# Mutating a minibinder against an ImmA/IrrE family metallo-endopeptidase

The binder covers a mostly helical surface of an ImmA/IrrE family metallo-endopeptidase from a Clostridiales bacterium. On this surface, a hydrophobic patch lies beside a cluster of acidic residues and arginines. All structures and outcomes here are computed, not measured in the laboratory.

Target sequence: MAFVPRTDVALHYACAVLQDCRISRLPVDPLEVAASSGISVFPLSQVMQNPAWQPWNLPSALGMTDAITIAYPAFCIIYRDEARDPGRLRWAVAHELGHLFMNHFRDFPDQMNPGLSADSTLEEEADVFARNLLAPVPLVDVIRFNRPRQARAPLFGLSRTAWMKRLDTLGEDRSLISEEMADAVLYPFRSFLLNRRCPQCGKLFEDRRDTGRCPQCGSEELEWVLE

Starting binder, 82 residues: MRDDDDDDDDEDEEIIREYIEELEELLEDDLDDPEKILNFIRAMNVLYDRIEDRKDSDDYEELDEKYKEFYKEFVRKVRRNQ

The two are predicted to dock like this:
């Protein structure tokens, strides 16, 4: 039974997952998110070496897709690790995570049969989750200000086409995020988005490990700067 | 004779006014806190999008000039690499 998609719930889960997993740099790696969340993710090539997986007929179950979710006995994600486009892989895993975080397999088991066309409402919820996990609105807004046009899509790990599609959905998603949530999404990325300047010695640097210390003189009296 | 656009225009104008007020308030500060810096950047981009959706409005040139002034003041306050 498909109803209206719960786009606000999907967006809110994506933002919460980023914070819970302490994600602080772009591009967001959904394998890292899965690991931090206790969700098993296996490359297809590794799984095919183990006869215990033979009853699942994983190549057939995957078909033309880049990832699927199965129960064995807990839910896990199998992804096509020979894919040449890392953006497609990143999206496929994030989309499956959307189904898991939204509890689609437990709440809608009939609509979530492997290898069948999924319900369009549940697929939209997973898409909303994925795009807000990989390219959250507050981060897109800052990157569009801070970075030249050519650098933006690669920073999010998106193709040019996927980036243009993300821009088309920004306004819709922005209406679902409060100022407090936007602040919470942005703050962990502060050392990725901004640089530091040491006023004592003049060093300008990216504080990649968030040490709060000048790498040249050791001063802890640092300034935040735009570039 | 009733203007069918009044309610939507009033809401958009209020939203734009609120962002302008927030940006003005942030500029009264030194912008030395990363939360304040990032909030300014986000608000600037949202304001830009809202202004550009209204290119045909009577107040577009005024809003565009105000946006550019915010940009200049922000860069002066934060970009201290010289």
């Amino acid at each position: 039974m498909a109803f209206v998609p719960r786009t606000d719930v999907a967006l809110h889960y994506a933002c919460a997952v980023l914070q819970d997993c302490r994600i602080s740099r772009l591009p967001v790696d959904p394998l890292e998110v899965a690991a931090s969340s206790g969700i098993s993710v296996f490359p297809l090539s590794q799984v095919m070496q183990n006869p215990a997986w033979q009853p699942w007929n994983l190549p057939s179950a995957l078909g033309m897709t880049d990832a699927i979710t199965i129960a064995y006995p807990a839910f896990c994600i199998i992804y096509r690790d020979e894919a040449r486009d890392p953006g497609r892989l990143r999206w496929a895993v994030a989309h499956e995570l959307g189904h898991l975080f939204m509890n689609h397999f437990r709440d809608f088991p009939d609509q979530m049969n492997p290898g069948l066309s999924a319900d369009s409402t549940l697929e939209e919820e997973a898409d909303v989750f994925a795009r807000n996990l990989l390219a959250p609105v507050p981060l897109v807004d800052v990157i569009r200000f801070n970075r030249p046009r050519q650098a933006r899509a690669p920073l999010f790990g998106l193709s040019r086409t996927a980036w243009m599609k993300r821009l088309d959905t920004l306004g819709e998603d922005r209406s679902l995020i409060s100022e407090e949530m936007a602040d919470a999404v942005l703050y962990p990325f502060r050392s990725f988005l901004l640089n530091r300047r040491c006023p004592q010695c003049g060093k300008l640097f990216e504080d990649r490990r968030d040490t709060g210390r000048c790498p040249q003189c050791g001063s802890e009296e640092l300034e935040w700067v735009l570039e | 004779m009733r203007d069918d656009d009044d309610d939507d225009d009033d809401e958009d104008e209020e939203i734009i006014r609120e962002y302008i007020e927030e940006l003005e308030e942030l500029l009264e500060d030194d912008l030395d806190d990363p939360e304040k810096i990032l909030n300014f950047i986000r608000a600037m981009n949202v304001l830009y999008d809202r202004i550009e959706d209204r290119k045909d409005s009577d107040d577009y040139e005024e809003l565009d000039e105000k946006y550019k002034e915010f940009y200049k003041e922000f860069v002066r306050k934060v970009r201290r690499n010289q």

The binder's second helix supplies most of the interface. Its I37, L38 and I41 cover the target's hydrophobic patch, which includes V142, F145, L194 and W224. Further along, binder R42, N45 and D49 meet the charged cluster, while helix 3 rests against target F145 and L226.

## Trial 1: K72→E

The short version for K72→E: binding is predicted to stay about the same. This helix 3 position has no lasting target contact with either charge, which probably explains its tolerance. The starting design remains the best design so far.

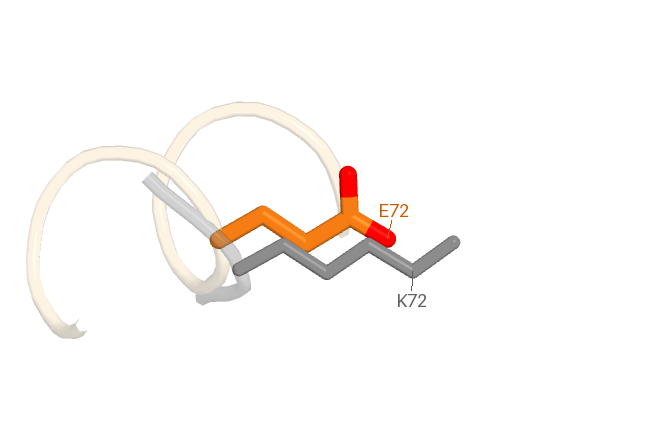
K72→E, with the old side chain gray and the new one orange; target residues, blue in close-ups, are too distant to appear here. These views use one predicted model apiece and draw its polar contacts as dashes; a bond that most other predictions lack is treated as absent in the text.

## Trial 2: N45→D

Summary for N45→D: a large predicted setback. Binder N45, in helix 2, hydrogen-bonds to target D141 and packs against it, whereas the variant cannot be placed reliably on the target. Aspartate lacks the amide's hydrogen-bond donor and would plausibly repel D141. The mutation is dropped.

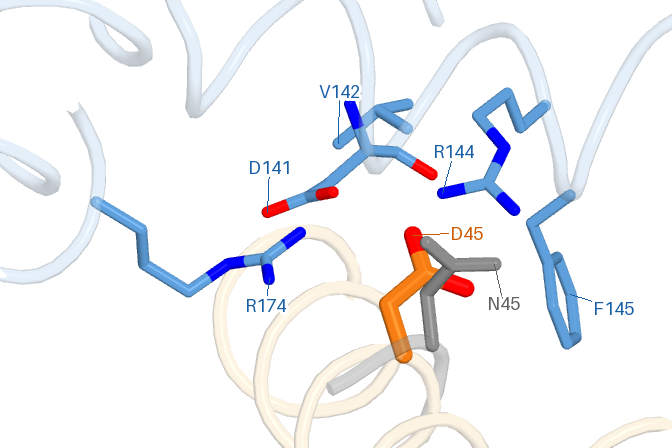
N45→D laid onto the earlier design's pose, near target D141, R144 and F145.

## Trial 3: N39→R and Y48→K

The predicted affinity of the variant with N39→R and Y48→K comes out far ahead of the best design so far. At binder position 39, a hydrogen bond to target D183 becomes a salt bridge, suiting this acidic part of the surface. Position 48, also in helix 2, has no stable contact before or after. The salt bridge is a plausible explanation, but neither mutation is tested alone. Both are carried forward.

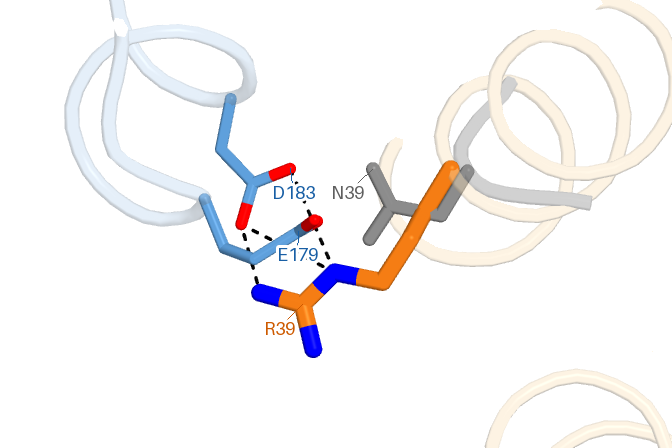
N39→R beside target E179 and D183.

## Trial 4: V46→I

For V46→I, the predicted call is enhanced binding. Both side chains pack against target R174 from helix 2, and binder R42 loses its packing on target D141. No new partner explains the gain, though isoleucine's extra carbon may fit the arginine's aliphatic stem better. V46→I joins the best design so far.

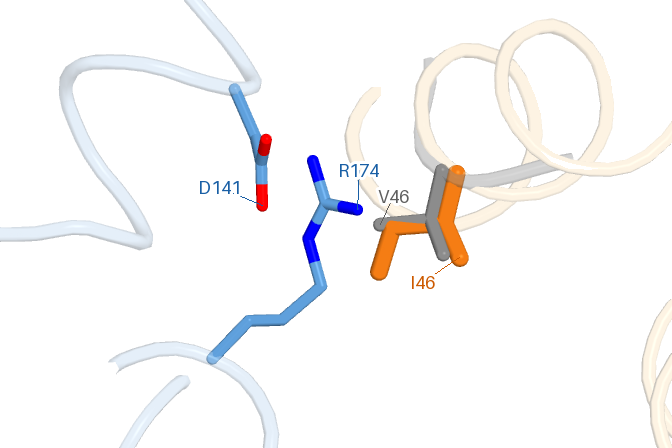
V46→I beside target D141 and R174.

## Trial 5: N45→G

With N45→G, the modelled association with the target seems to deteriorate. Glycine gives up the hydrogen bond to target D141 and only grazes D141 and F145. Binder I46 now reaches D141, while binder L38 loses target V142. Removing the amide probably costs a useful polar anchor, and N45 stays.

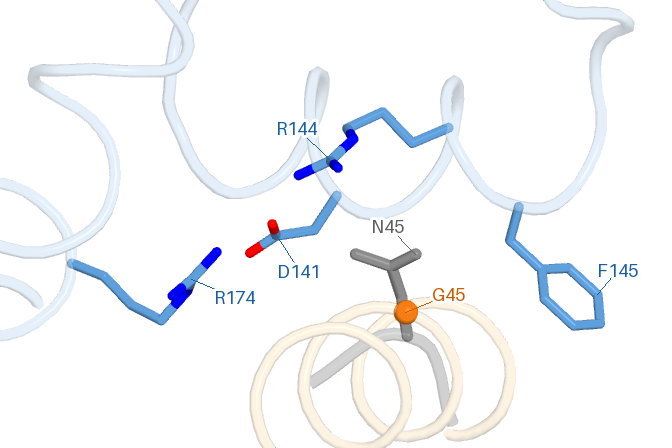
N45→G among target D141, R144, F145 and R174.

## Trial 6: P34→F and N45→W

The short version for P34→F with N45→W: much worse predicted binding. The binder adopts a different pose. Its position 34 moves from target R190 and W224 to the region around F145, and its position 45 leaves target D141 for L186, Y187, R190 and L194. The original arrangement may be unable to fit one or both rings. Neither is kept.

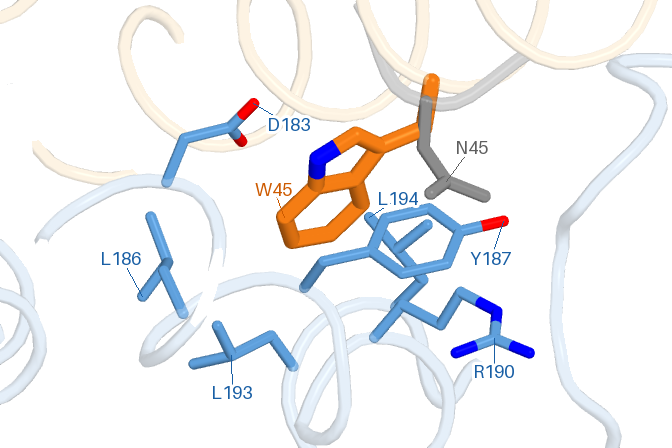
N45→W, with the old binder laid onto the new pose, near target L186, Y187, R190 and L194.

## Trial 7: E25→I and N45→G

Summary for E25→I with N45→G: a predicted setback. Binder position 25, in helix 1, stays out of steady contact either way. Glycine again removes the hydrogen bond to target D141, and the outcome resembles that of N45→G alone, suggesting that I25 offers no rescue. The pair is dropped.

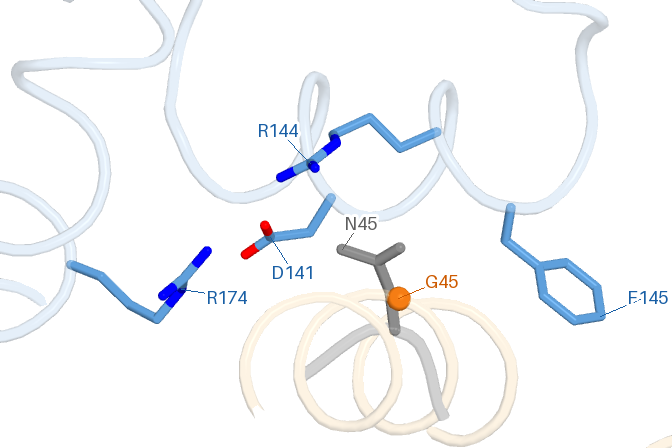
N45→G with target D141, R144, F145 and R174.

## Trial 8: R42→K

The computed affinity of the R42→K variant falls far behind the best design so far. In helix 2, lysine preserves the salt bridge to target E179 but trades packing on P138 and A182 for D141. Positive charge alone appears insufficient, perhaps because arginine's longer reach and flat guanidinium group fit this site better. R42 stays.

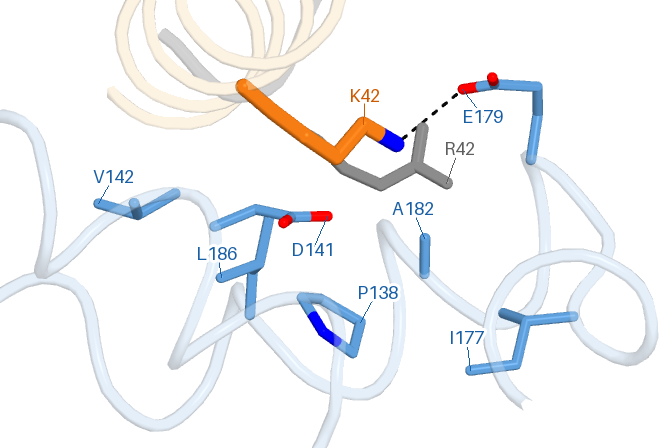
R42→K among target P138, D141, E179 and A182.

## Trial 9: P34→Y

For P34→Y, the predicted call is sharply reduced binding. Tyrosine retains target R190 and W224 and adds Y187. Meanwhile, binder E35 loses its packing on Y187 and sits near the like-charged target D183. The ring may displace its neighbour, and proline may also help define the start of helix 2. P34 is retained.

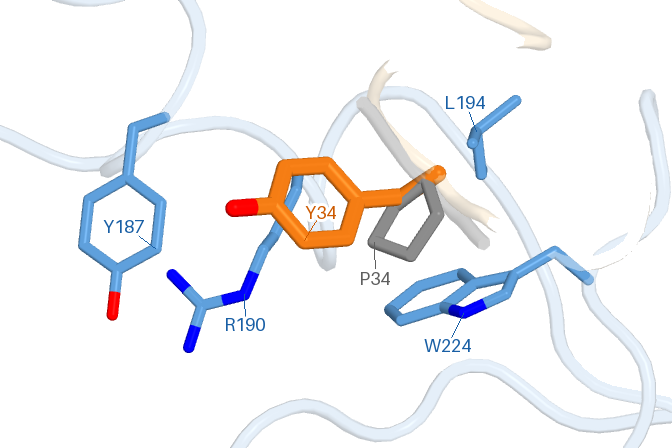
P34→Y beside target Y187, R190 and W224.

## Trial 10: Y19→Q and I37→F

With Y19→Q and I37→F, the modelled association seems to deteriorate greatly. Binder position 19, in helix 1, loses a glancing contact with target E179. In helix 2, F37 keeps target L194 and W224 and adds V225 and L226, but binder F74 loses target F145. The larger ring may disturb helix 3 packing, although the mutations' effects cannot be separated. Neither is kept.

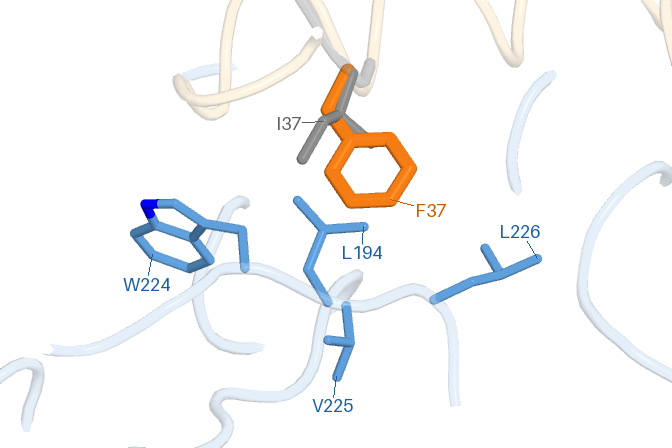
I37→F beside target L194, W224, V225 and L226.

## Trial 11: L38→T and M44→F

The short version for L38→T with M44→F: binding is expected to be much worse. Binder L38 nestles among target V142, L186, R190, L193 and L194, which the shorter, polar threonine only brushes. Binder F44 lacks methionine's contact with target F145, and N45 loses its hold on target D141. Poorer helix 2 packing is a likely cause, to which either mutation could contribute. Both are dropped.

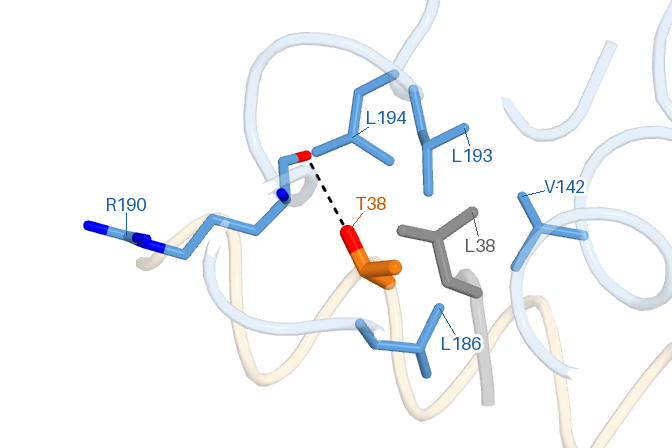
L38→T among target V142, L186, R190, L193 and L194.

## Trial 12: Y71→K

Summary for Y71→K: a neutral change in the prediction. From helix 3, lysine packs against target F145 as tyrosine does, so its aliphatic stem may be enough here. The best design so far keeps Y71.

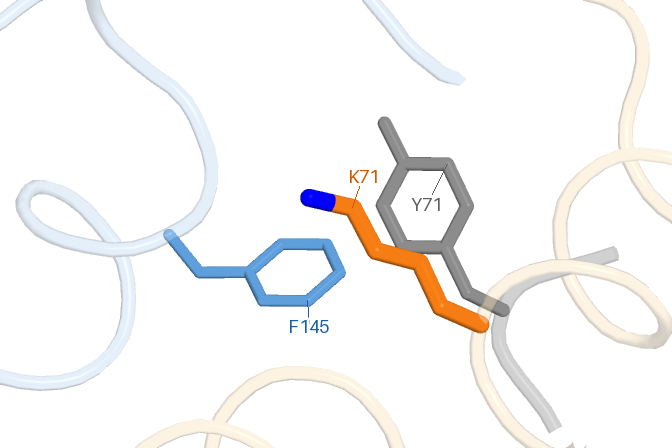
Y71→K beside target F145.

## Trial 13: R42→K and M44→F

The predicted affinity of the variant with R42→K and M44→F comes out far behind. Binder K42 keeps target E179 and A182 and gains D141, but again loses P138. Binder F44 maintains contact with target F145 this time, while binder D49 loses its salt bridge to target R174. Since R42→K alone carries a large penalty, the effect of F44 remains unclear. Neither is carried forward.

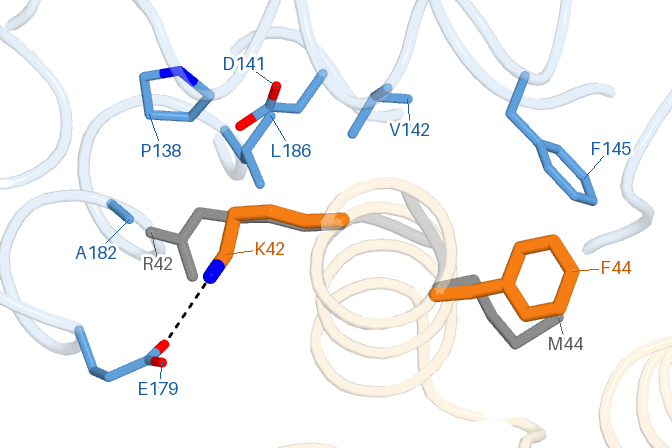
R42→K and M44→F near target P138, D141, F145, E179 and A182.

## Trial 14: I46→Y and V78→F

For I46→Y with V78→F, the predicted call is greatly reduced binding. Binder Y46 still lies against target R174, and F78, in helix 3, touches target V225 as well as L226. Binder R42 even gains a salt bridge to target D183. These contacts do not explain the loss. The pair is dropped.

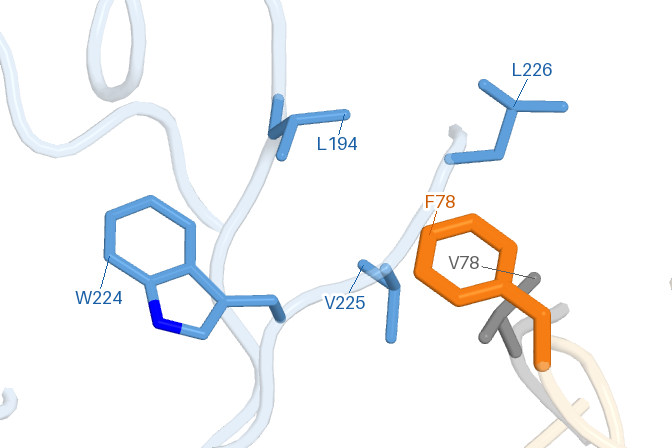
V78→F near target L194, W224, V225 and L226.

## Trial 15: E35→D and R39→E

With E35→D and R39→E, the computed association seems to weaken. Binder position 35, in helix 2, keeps its packing on target Y187. At position 39, the salt bridge gives way to a negative charge close to target D183. Repulsion is a reasonable inference, though the shorter D35 could also matter. Neither is kept.

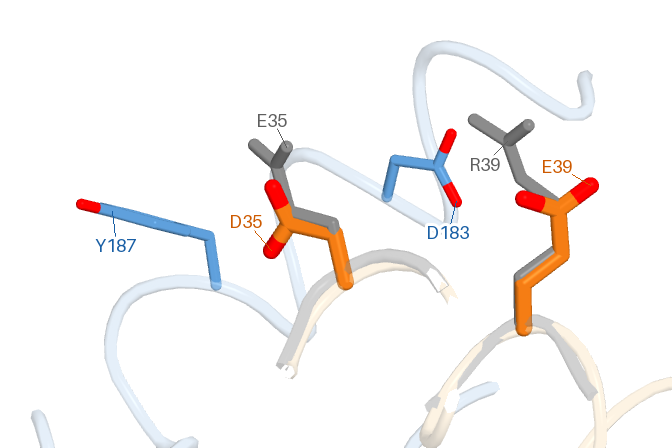
R39→E and E35→D beside target D183 and Y187.

## Trial 16: R80→E

The short version for R80→E: little or no predicted change. This binder loop residue only skims target R197, and glutamate makes no lasting contact, so the position appears peripheral. R80 stays.

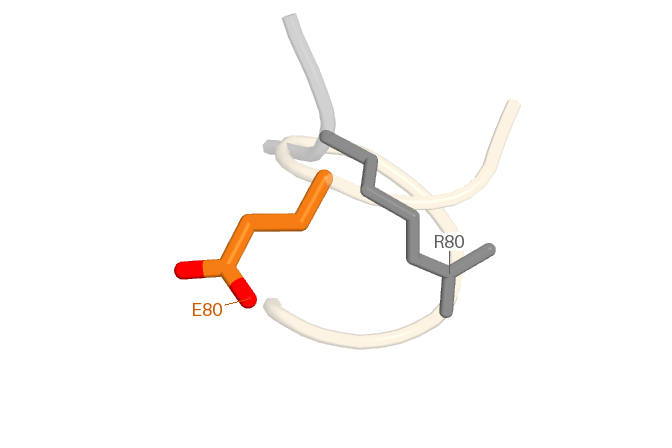
R80→E, with no target residue near enough to be drawn.

## The final design

The best design overall carries N39→R, V46→I and Y48→K. It is predicted to bind far better than the start, with a confidently modelled interface.

Final sequence: MRDDDDDDDDEDEEIIREYIEELEELLEDDLDDPEKILRFIRAMNILKDRIEDRKDSDDYEELDEKYKEFYKEFVRKVRRNQ

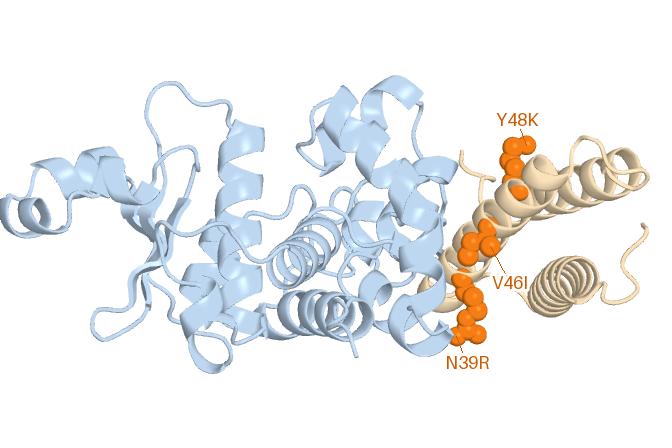
The final complex, with the target pale blue, the binder pale orange and the mutated side chains as orange spheres.

## What this target wants from a binder

The predictions favor a helix that matches both the hydrophobic patch and the charged cluster. On the patch, they favor keeping binder P34 and I37 against target W224, and a leucine at 38 reaching target V142, L186 and L194. Binder I41, M44 and F74 cover target F145, where position 71 accepts tyrosine or lysine.

On the charged side, the preferred combination is arginine at 42 for target E179 and P138, arginine at 39 for target D183, a neutral amide at 45 for target D141, and isoleucine at 46 for target R174. Charge reversals at the binder's peripheral positions 72 and 80 matter little.

The predictions argue against acidic side chains facing target D141 or D183, glycine at 45, lysine at 42 and, less certainly, a small polar residue at 38. Every variant that adds an aromatic ring at the interface fares much worse, although only P34→Y tests one alone. Matching the shape and charge of each site appears to count for more than adding bulk.